# A nanobody interface with a gammaproteobacterial cytochrome c domain protein

The starting design was a 125-residue nanobody, modelled with all three CDRs against a cytochrome c domain-containing protein from Gammaproteobacteria.

Target: MNRIVTRMTRFAAWVMACGLISISAYAGNTYEGYALFNQSCFLCHGADGKGSGPLAKKLDVSPADLTDGDGSVSDISDRQLFGMIQGTVKHGSGTSAMPQWGLAMPGNQIESIVSFIRFLQKSKHPLLGDPRVGKRVYEDNCAACHGRSGKGDGPLAEVLDLKAMDHTNGAELNKHPNSHLIEIVTFGTPGKSLMPGWKEMLTQDEIIGVISYLRLLPNY

Starting design: EVQLVESGGGLVQPGGSLRLSCAASGFTVSIYTIAWFRQAPGKEREGVSGISTLLGRTYYADSVKGRFTISSDNAKNTVYLQMNSLRPEDTAVYYCARDERWSLLDRLSTENNYWGKGTLVTVSS

Backbone model:
Amino acid sequence: MNRIVTRMTRFAAWVMACGLISISAYAGNTYEGYALFNQSCFLCHGADGKGSGPLAKKLDVSPADLTDGDGSVSDISDRQLFGMIQGTVKHGSGTSAMPQWGLAMPGNQIESIVSFIRFLQKSKHPLLGDPRVGKRVYEDNCAACHGRSGKGDGPLAEVLDLKAMDHTNGAELNKHPNSHLIEIVTFGTPGKSLMPGWKEMLTQDEIIGVISYLRLLPNY
Amino acid sequence: EVQLVESGGGLVQPGGSLRLSCAASGFTVSIYTIAWFRQAPGKEREGVSGISTLLGRTYYADSVKGRFTISSDNAKNTVYLQMNSLRPEDTAVYYCARDERWSLLDRLSTENNYWGKGTLVTVSS
């Protein structure tokens, strides 16, 4: 009787937690910020965030360089940056050319864009592949060990008593060039860990893509 | 779209040299494995050489080792095949391909590649 009640109570709590995850907006996610940036910001700011997007040139406007680690965007808080994107904080004097995104986006999406802008400022390595391809590959092949959020807490790692790498630290990822991470996924780490090589199961686009997605797992 | 355009083929005497070029567009050549294949009349297409600039790796078929050199010019997004000491059996249409798999260390695969249209090399006295 106590085991059945305990299982039903744990199942109900698990279902409530899953329901909360399904209902709750995803707050501050760098990958989601990447996706939103390419939908809404890219044409003006450019894919690299430097302000040279194709629409900016046609409209003769000069969007800020979002990557400048010593510039005005890097010197403001995340809250101020959020407000500037939302349209509740001025970009300087007078009317801004940038839309008031708070009229089109919920706050959690703006927080995700802020996280991606901070990635652009802090990352030392370009995204060589398509992170959208990488997300599918990661969820299908990597999350079992590394966890859906990249914390190294995947259920297979726990069952096998493995220490899977935690990928949520952006400063640690910056120490590794793309070629090094691609080599690890392609060939594995024989004799050093249980990370398998994926060269026989994944294409070049899939491996390059998953490394690009990996760089978007940390919050910034 | 992914495109590969070969050039530099022609007629050459045995012992001669040619340099083939593979100009790529729609992707960055230094990120992917690029390979040369060839097909002689009446034969199946076979791998010749491959390069991954990103991983710093090259591959050569045994029949061309020591005679052929693969290289890349990343600024021009172009891969080259320098063919020296050419023999009549090197006569073939040479194709540039983007290898879909990371198979450079084991073998060159013909599956799931993006192909150029080829350039004819004829080695004849």
């Amino acid at each position: 009787m106590n085991r059945i009640v305990t299982r039903m109570t744990r199942f109900a709590a698990w279902v409530m937690a899953c329901g909360l995850i399904s209902i709750s907006a995803y707050a501050g996610n760098t990958y989601e910020g990447y996706a939103l940036f390419n939908q809404s910001c890219f044409l003006c700011h450019g894919a690299d965030g430097k302000g040279s997007g194709p629409l900016a040139k046609k409209l003769d406007v000069s969007p800020a360089d979002l990557t400048d680690g010593d510039g005005s965007v890097s010197d403001i808080s995340d809250r101020q940056l959020f407000g500037m994107i939302q349209g509740t904080v001025k970009h300087g004097s007078g009317t801004s050319a940038m839309p008031q995104w708070g009229l089109a986006m919920p706050g959690n999406q703006i927080e995700s864009i802020v996280s991606f802008i901070r990635f652009l400022q802090k990352s030392k390595h370009p995204l060589l592949g398509d992170p959208r391809v990488g997300k599918r590959v990661y969820e299908d092949n990597c999350a079992a060990c590394h966890g859906r959020s990249g914390k190294g807490d995947g259920p297979l790692a726990e069952v096998l008593d493995l220490k899977a790498m935690d990928h949520t630290n952006g400063a640690e990822l910056n120490k590794h060039p793309n070629s090094h991470l691609i080599e690890i996924v392609t060939f594995g780490t024989p004799g050093k860990s249980l990370m398998p090589g994926w060269k026989e199961m994944l294409t070049q686009d899939e491996i390059i893509g998953v490394i690009s997605y990996l760089r978007l797992l940390p919050n910034y | 779209e992914v495109q590969l355009v070969e050039s530099g083929g022609g007629l050459v005497q045995p012992g001669g040299s040619l340099r083939l070029s593979c100009a790529a567009s729609g992707f960055t050549v230094s990120i992917y494995t690029i390979a040369w294949f060839r097909q002689a009349p009446g034969k199946e297409r076979e791998g010749v050489s491959g390069i991954s600039t990103l991983l710093g790796r090259t591959y050569y078929a045994d029949s061309v080792k020591g005679r052929f050199t693969i290289s890349s010019d990343n600024a021009k997004n172009t891969v080259y095949l320098q063919m020296n000491s050419l023999r009549p059996e090197d006569t073939a249409v040479y194709y540039c391909a983007r290898d879909e798999r990371w198979s450079l260390l084991d073998r060159l695969s013909t599956e799931n590649n993006y192909w150029g249209k080829g350039t004819l090399v004829t080695v004849s006295s």

Numbering is sequential along each chain and follows no antibody scheme. All structures and binding changes were computed, and none was checked by experiment.

The site comprised the target helix carrying Ser179 to Phe187, the loop from Lys199 to Thr203, and the helix beginning at Gln204. In CDR1, Ile31 rested on target Leu128 and Ile208, while Tyr32 and Thr33 met the start of the Gln204 helix. In CDR2, Leu54 touched target Ser179 and Arg57 paired with Glu183. In CDR3, Arg98 paired with target Asp205, Trp102 spanned both helices, and Asp106 lay near the similarly charged Glu200.

## CDR3 beside the target loop

The first candidate carried R101P, and the prediction was a probable loss in affinity. Binder Arg101 had only grazed target Lys199 and Met201 through Gln204, yet the proline variant could not be placed reliably. Proline restricts the backbone, so it may have disturbed the shape of CDR3.

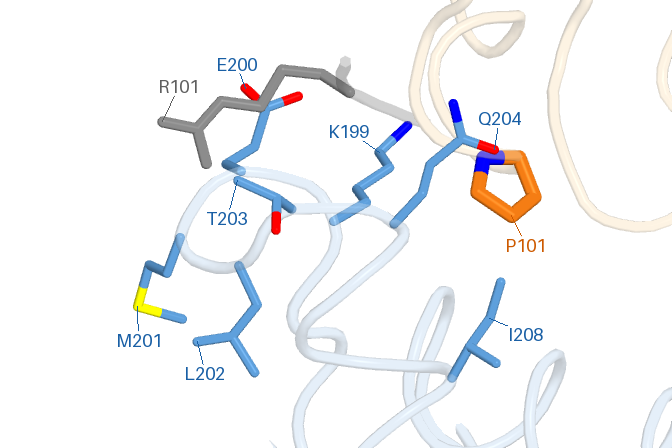
R101P overlaid on the earlier pose near target Lys199 to Gln204, with the old side chain gray, the new one orange and target residues blue. Here and below, any dashes link polar atoms that lie close in one sampled model; the text goes by what most predictions agree on, which may be fewer bonds.

## CDR2 on the Ser179 helix

With L54Y and L55D, binding was expected to be compromised. Binder Leu54 had rested on target Ser179, and Leu55 had brushed Ser179, Ile182, Glu183 and Phe187. No dependable pose emerged. A bulky ring at 54 or an acid near target Glu183 could have been responsible.

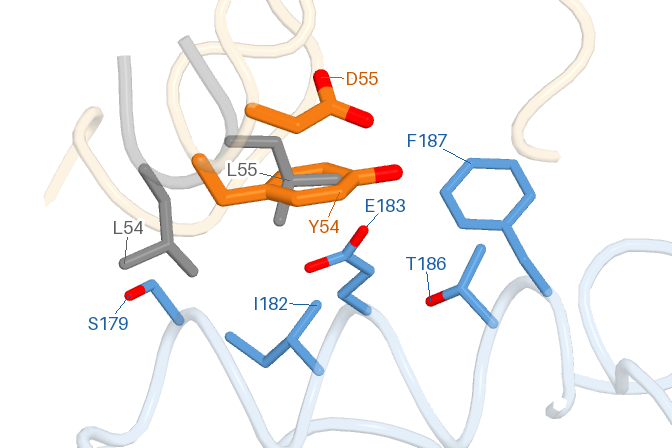
L54Y and L55D with target Ser179, Ile182, Glu183 and Phe187.

On its own, L54F lowered predicted binding. The leucine's contact with target Ser179 gave way to an uncertain placement of the binder, suggesting that an aromatic ring suited this spot less well than a branched aliphatic chain.

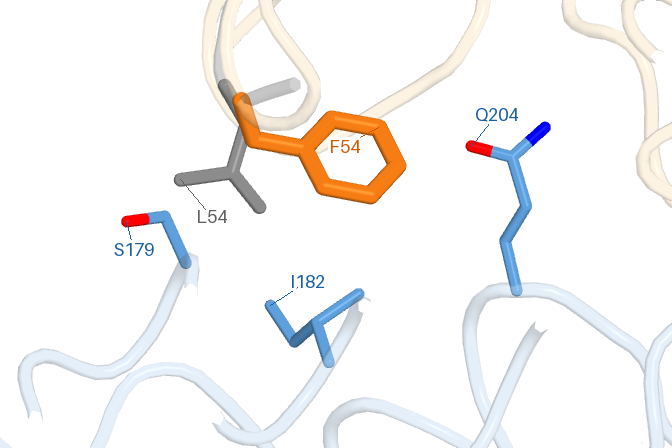
L54F with target Ser179, Ile182 and Gln204.

## The aromatic residues around Ile208

The reading for Y32A with W102Y was a predicted loss in affinity. Binder Tyr32 had lain against target Gln204, Asp205 and Ile208 and hydrogen-bonded to Asp205, while Trp102 had covered Ile182, Thr186, Gln204 and Ile208. The variant had no convincing pose. Both side chains shrank, so lost packing was plausible, though neither substitution could be singled out.

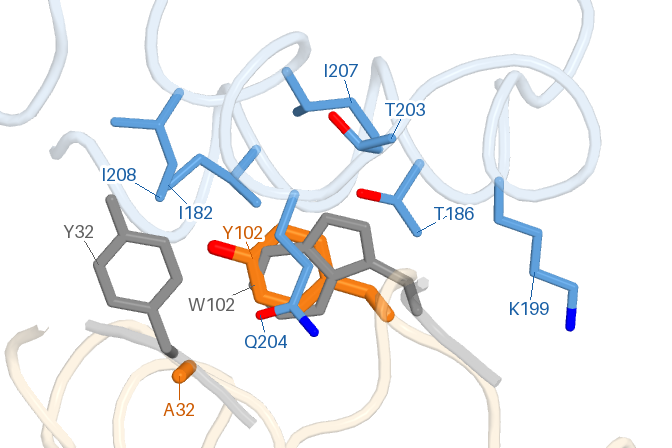
Y32A and W102Y with target Ile182, Thr186, Gln204 and Ile208.

Making Y32F and L55N would be expected to impair binding. Phenylalanine lacked the hydroxyl that tyrosine could offer target Asp205, and asparagine put a polar group where leucine had skimmed target Ile182 and Phe187. Either could have mattered, but the modelled complex was too uncertain to tell. The starting design remained the best design so far.

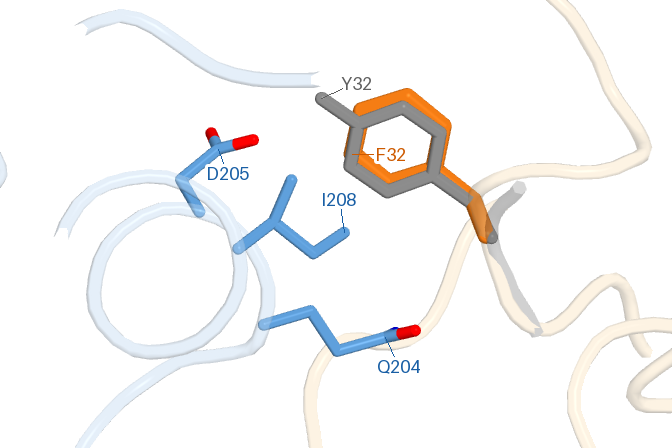
Y32F overlaid on the earlier pose, with target Gln204, Asp205 and Ile208.

## Backbone contacts around Gln204

The substitution D99L raised predicted binding greatly and was carried forward. Aspartate and leucine made the same backbone hydrogen bond to target Gln204, so the position's own contacts did not explain the gain. New contacts appeared nearby: binder Arg101 settled against target Leu202, Trp102 reached Ile207, and Ser103 hydrogen-bonded to the backbone of Lys199. Leucine may have favored a better-fitting CDR3 shape, and it also removed a negative charge from a loop facing an acidic site.

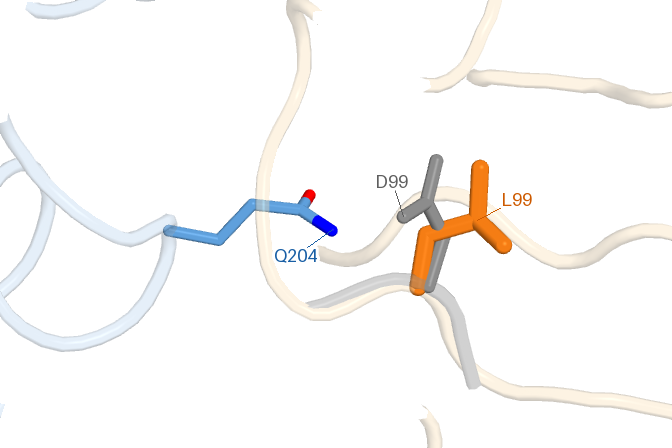
D99L with target Gln204.

For L54K with R101H, the computed verdict was a probable drop in affinity relative to the D99L design. Lys54 still touched target Ser179. His101 kept the contact with target Thr203 and exchanged packing on Leu202 for a hydrogen bond to its backbone. However, binder Trp102 lost target Ile208 and Ser103 lost its bond to Lys199, which may have outweighed the new bond.

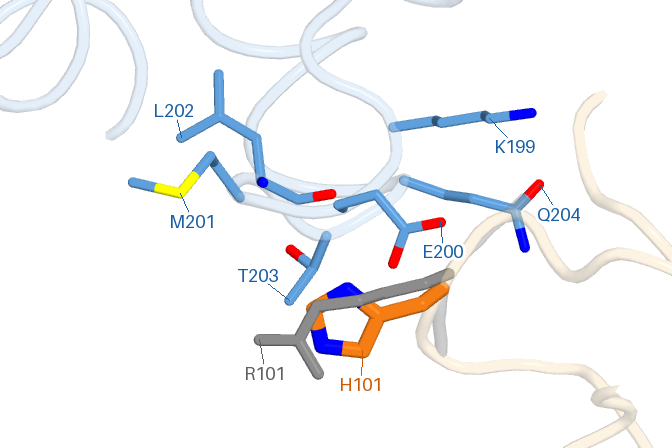
R101H with target Lys199 through Gln204.

With T33A and E100L, binding was predicted to improve, and both joined the best design so far. Ala33 gave up threonine's side-chain hydrogen bond to target Gln204 but kept the backbone one. Leu100, like the glutamate, lay against target Thr203 and bonded backbone to backbone with Gln204. Binder Arg101 gained contact with target Glu200. Removing another acid may have eased repulsion from target Glu200 and Asp205, although neither substitution was tried alone.

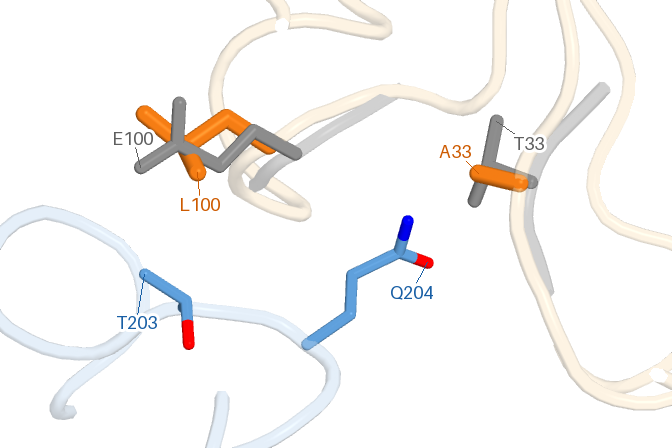
T33A and E100L with target Thr203 and Gln204.

## Polar contacts at Glu200 and Asp205

Together, L54F and S103T reduced computed binding. Phe54 kept the contacts that leucine now made with target Ser179 and Ile182, and added Asn178. Thr103 stayed against target Lys199 and Glu200 but lost serine's hydrogen bonds to the Lys199 backbone and to Glu200. Threonine's extra methyl may have misaligned its hydroxyl, though L54F had already fared poorly alone and could have contributed.

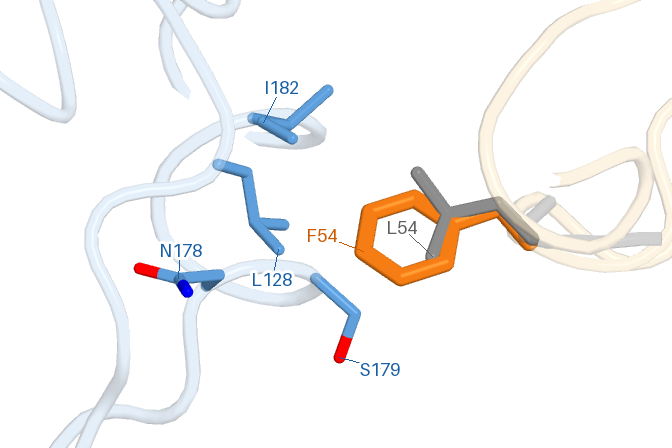
L54F with target Leu128, Asn178, Ser179 and Ile182.

Y32R read as a loss in predicted affinity. Arginine still lay against target Gln204 and Ile208, and a salt bridge replaced tyrosine's packing and hydrogen bond with Asp205. Binder Arg98 had paired with that aspartate from the start, so another flexible cation may have offered less than the rigid ring.

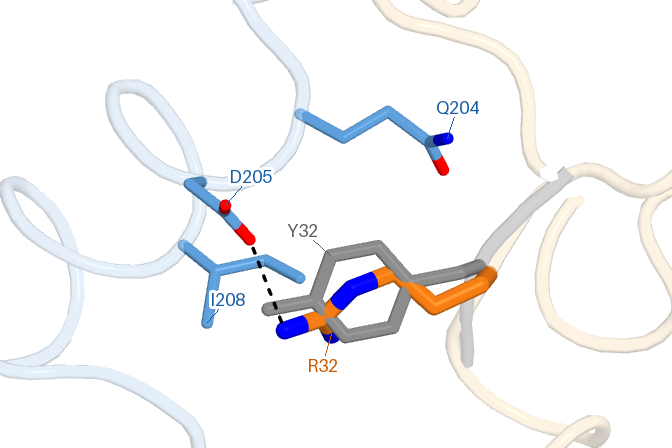
Y32R with target Gln204, Asp205 and Ile208.

## The patch between the helices

With L100K and W102Y in place, binding was expected to be about unchanged, and the pair was not kept. Lys100 preserved the contact with target Thr203 and the backbone bond to Gln204, suggesting that leucine itself was not essential. Tyr102 retained tryptophan's contacts with target Ile182, Thr186, Gln204 and Ile207, losing only Ile208.

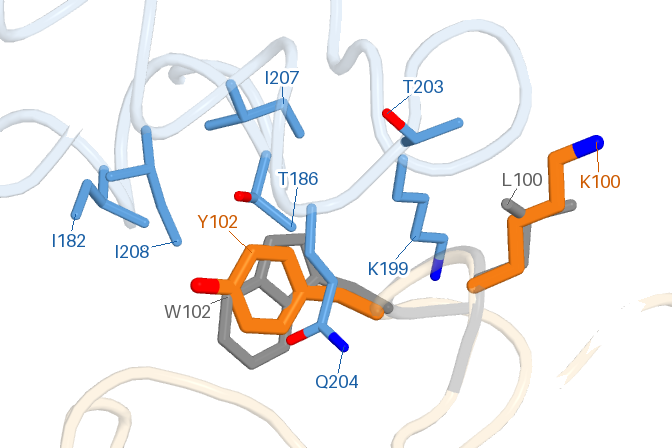
L100K and W102Y with target Ile182, Thr186, Thr203, Gln204 and Ile207.

The candidate with A33T and W102Y held predicted binding roughly steady and was also left behind. Thr33 regained its side-chain bond to target Gln204, and Tyr102 covered the same residues as tryptophan, including Ile208. Binder Arg101 lost contact with target Glu200. Unless opposing effects cancelled, the restored bond added little and either aromatic ring suited this largely hydrophobic patch.

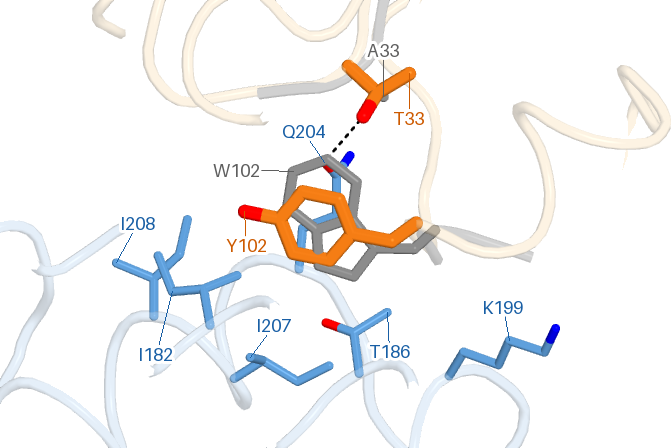
A33T and W102Y with target Ile182, Gln204, Ile207 and Ile208.

## The flanks at Ile182 and Leu202

The reading for L54I with G56S was a predicted gain in affinity, and both were kept. Ile54 touched target Ser179 and Ile182 as leucine had, and neither glycine nor serine at 56 made a lasting target contact. Between them, binder Leu55 now packed against target Ile182. A beta-branched residue and the replacement of a flexible glycine may have steadied CDR2, but their contributions were not separated.

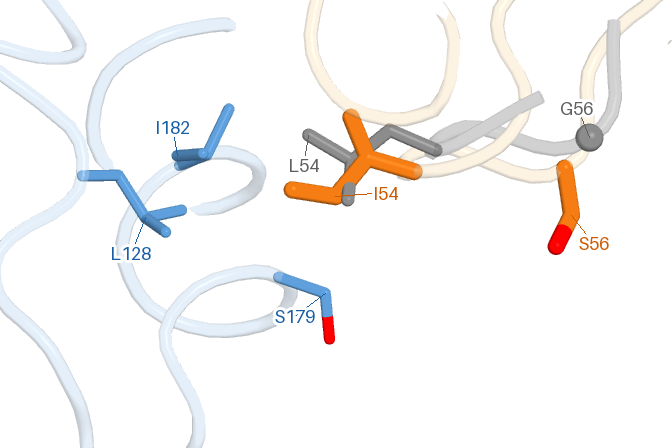
L54I and G56S with target Leu128, Ser179 and Ile182.

With R101W, binding was predicted to be severely compromised. Binder Arg101 had lain along target Glu200, Leu202 and Thr203, and the tryptophan variant yielded no trustworthy arrangement. A broad, neutral ring probably could not replace a flexible, positive side chain beside that glutamate.

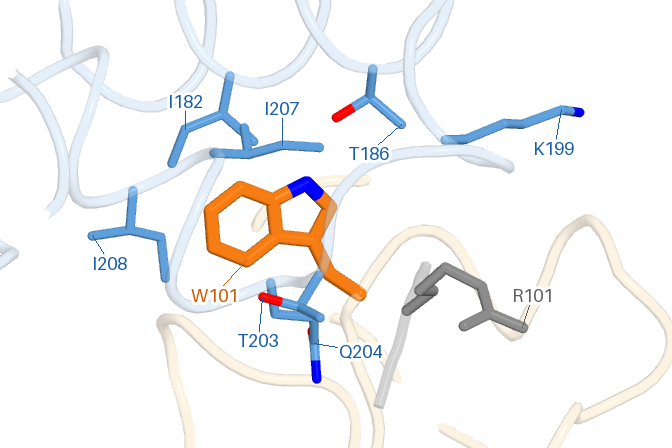
R101W overlaid on the earlier pose, with target Lys199, Thr203 and Gln204 among the residues drawn.

## The whole interface

The best design overall carried T33A, L54I, G56S, D99L and E100L. It was predicted to bind far better than the start, with moderate confidence in the modelled interface.

Final design: EVQLVESGGGLVQPGGSLRLSCAASGFTVSIYAIAWFRQAPGKEREGVSGISTILSRTYYADSVKGRFTISSDNAKNTVYLQMNSLRPEDTAVYYCARLLRWSLLDRLSTENNYWGKGTLVTVSS

In this model, binder Asp106 and Arg107 formed salt bridges with target Lys199 and Glu200, respectively, and Trp102 also hydrogen-bonded to Gln204. Binder Arg57 still rested on target Phe187 but no longer paired with Glu183.

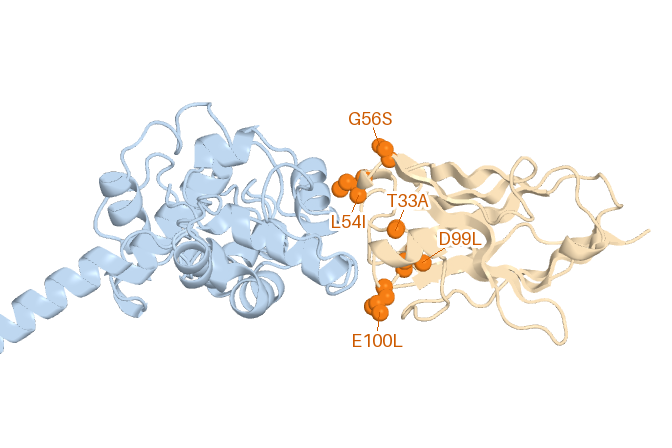
The final complex, with the target pale blue, the binder pale orange and side chains that differ from the start as orange spheres.

The predictions favored a binder that held target Gln204 through backbone bonds from positions 33, 99 and 100. Leucine in place of aspartate at 99 gave the clearest computed gain. Position 33 appeared to accept alanine or threonine, and 100 leucine or lysine. Around this core, the predictions favored Tyr32 and Arg98 at target Asp205, an aromatic residue at 102 between the helices, Arg101 and Ser103 along the target loop, and branched aliphatic residues at 54 and 55 against Ile182, with Ser56 alongside.

They disfavored an aromatic ring at binder position 54, arginine at 32, and proline or tryptophan at 101. More tentatively, because the evidence came from paired substitutions, they argued against polar residues at 55, glutamate at 100, threonine at 103 and loss of the Tyr32 hydroxyl.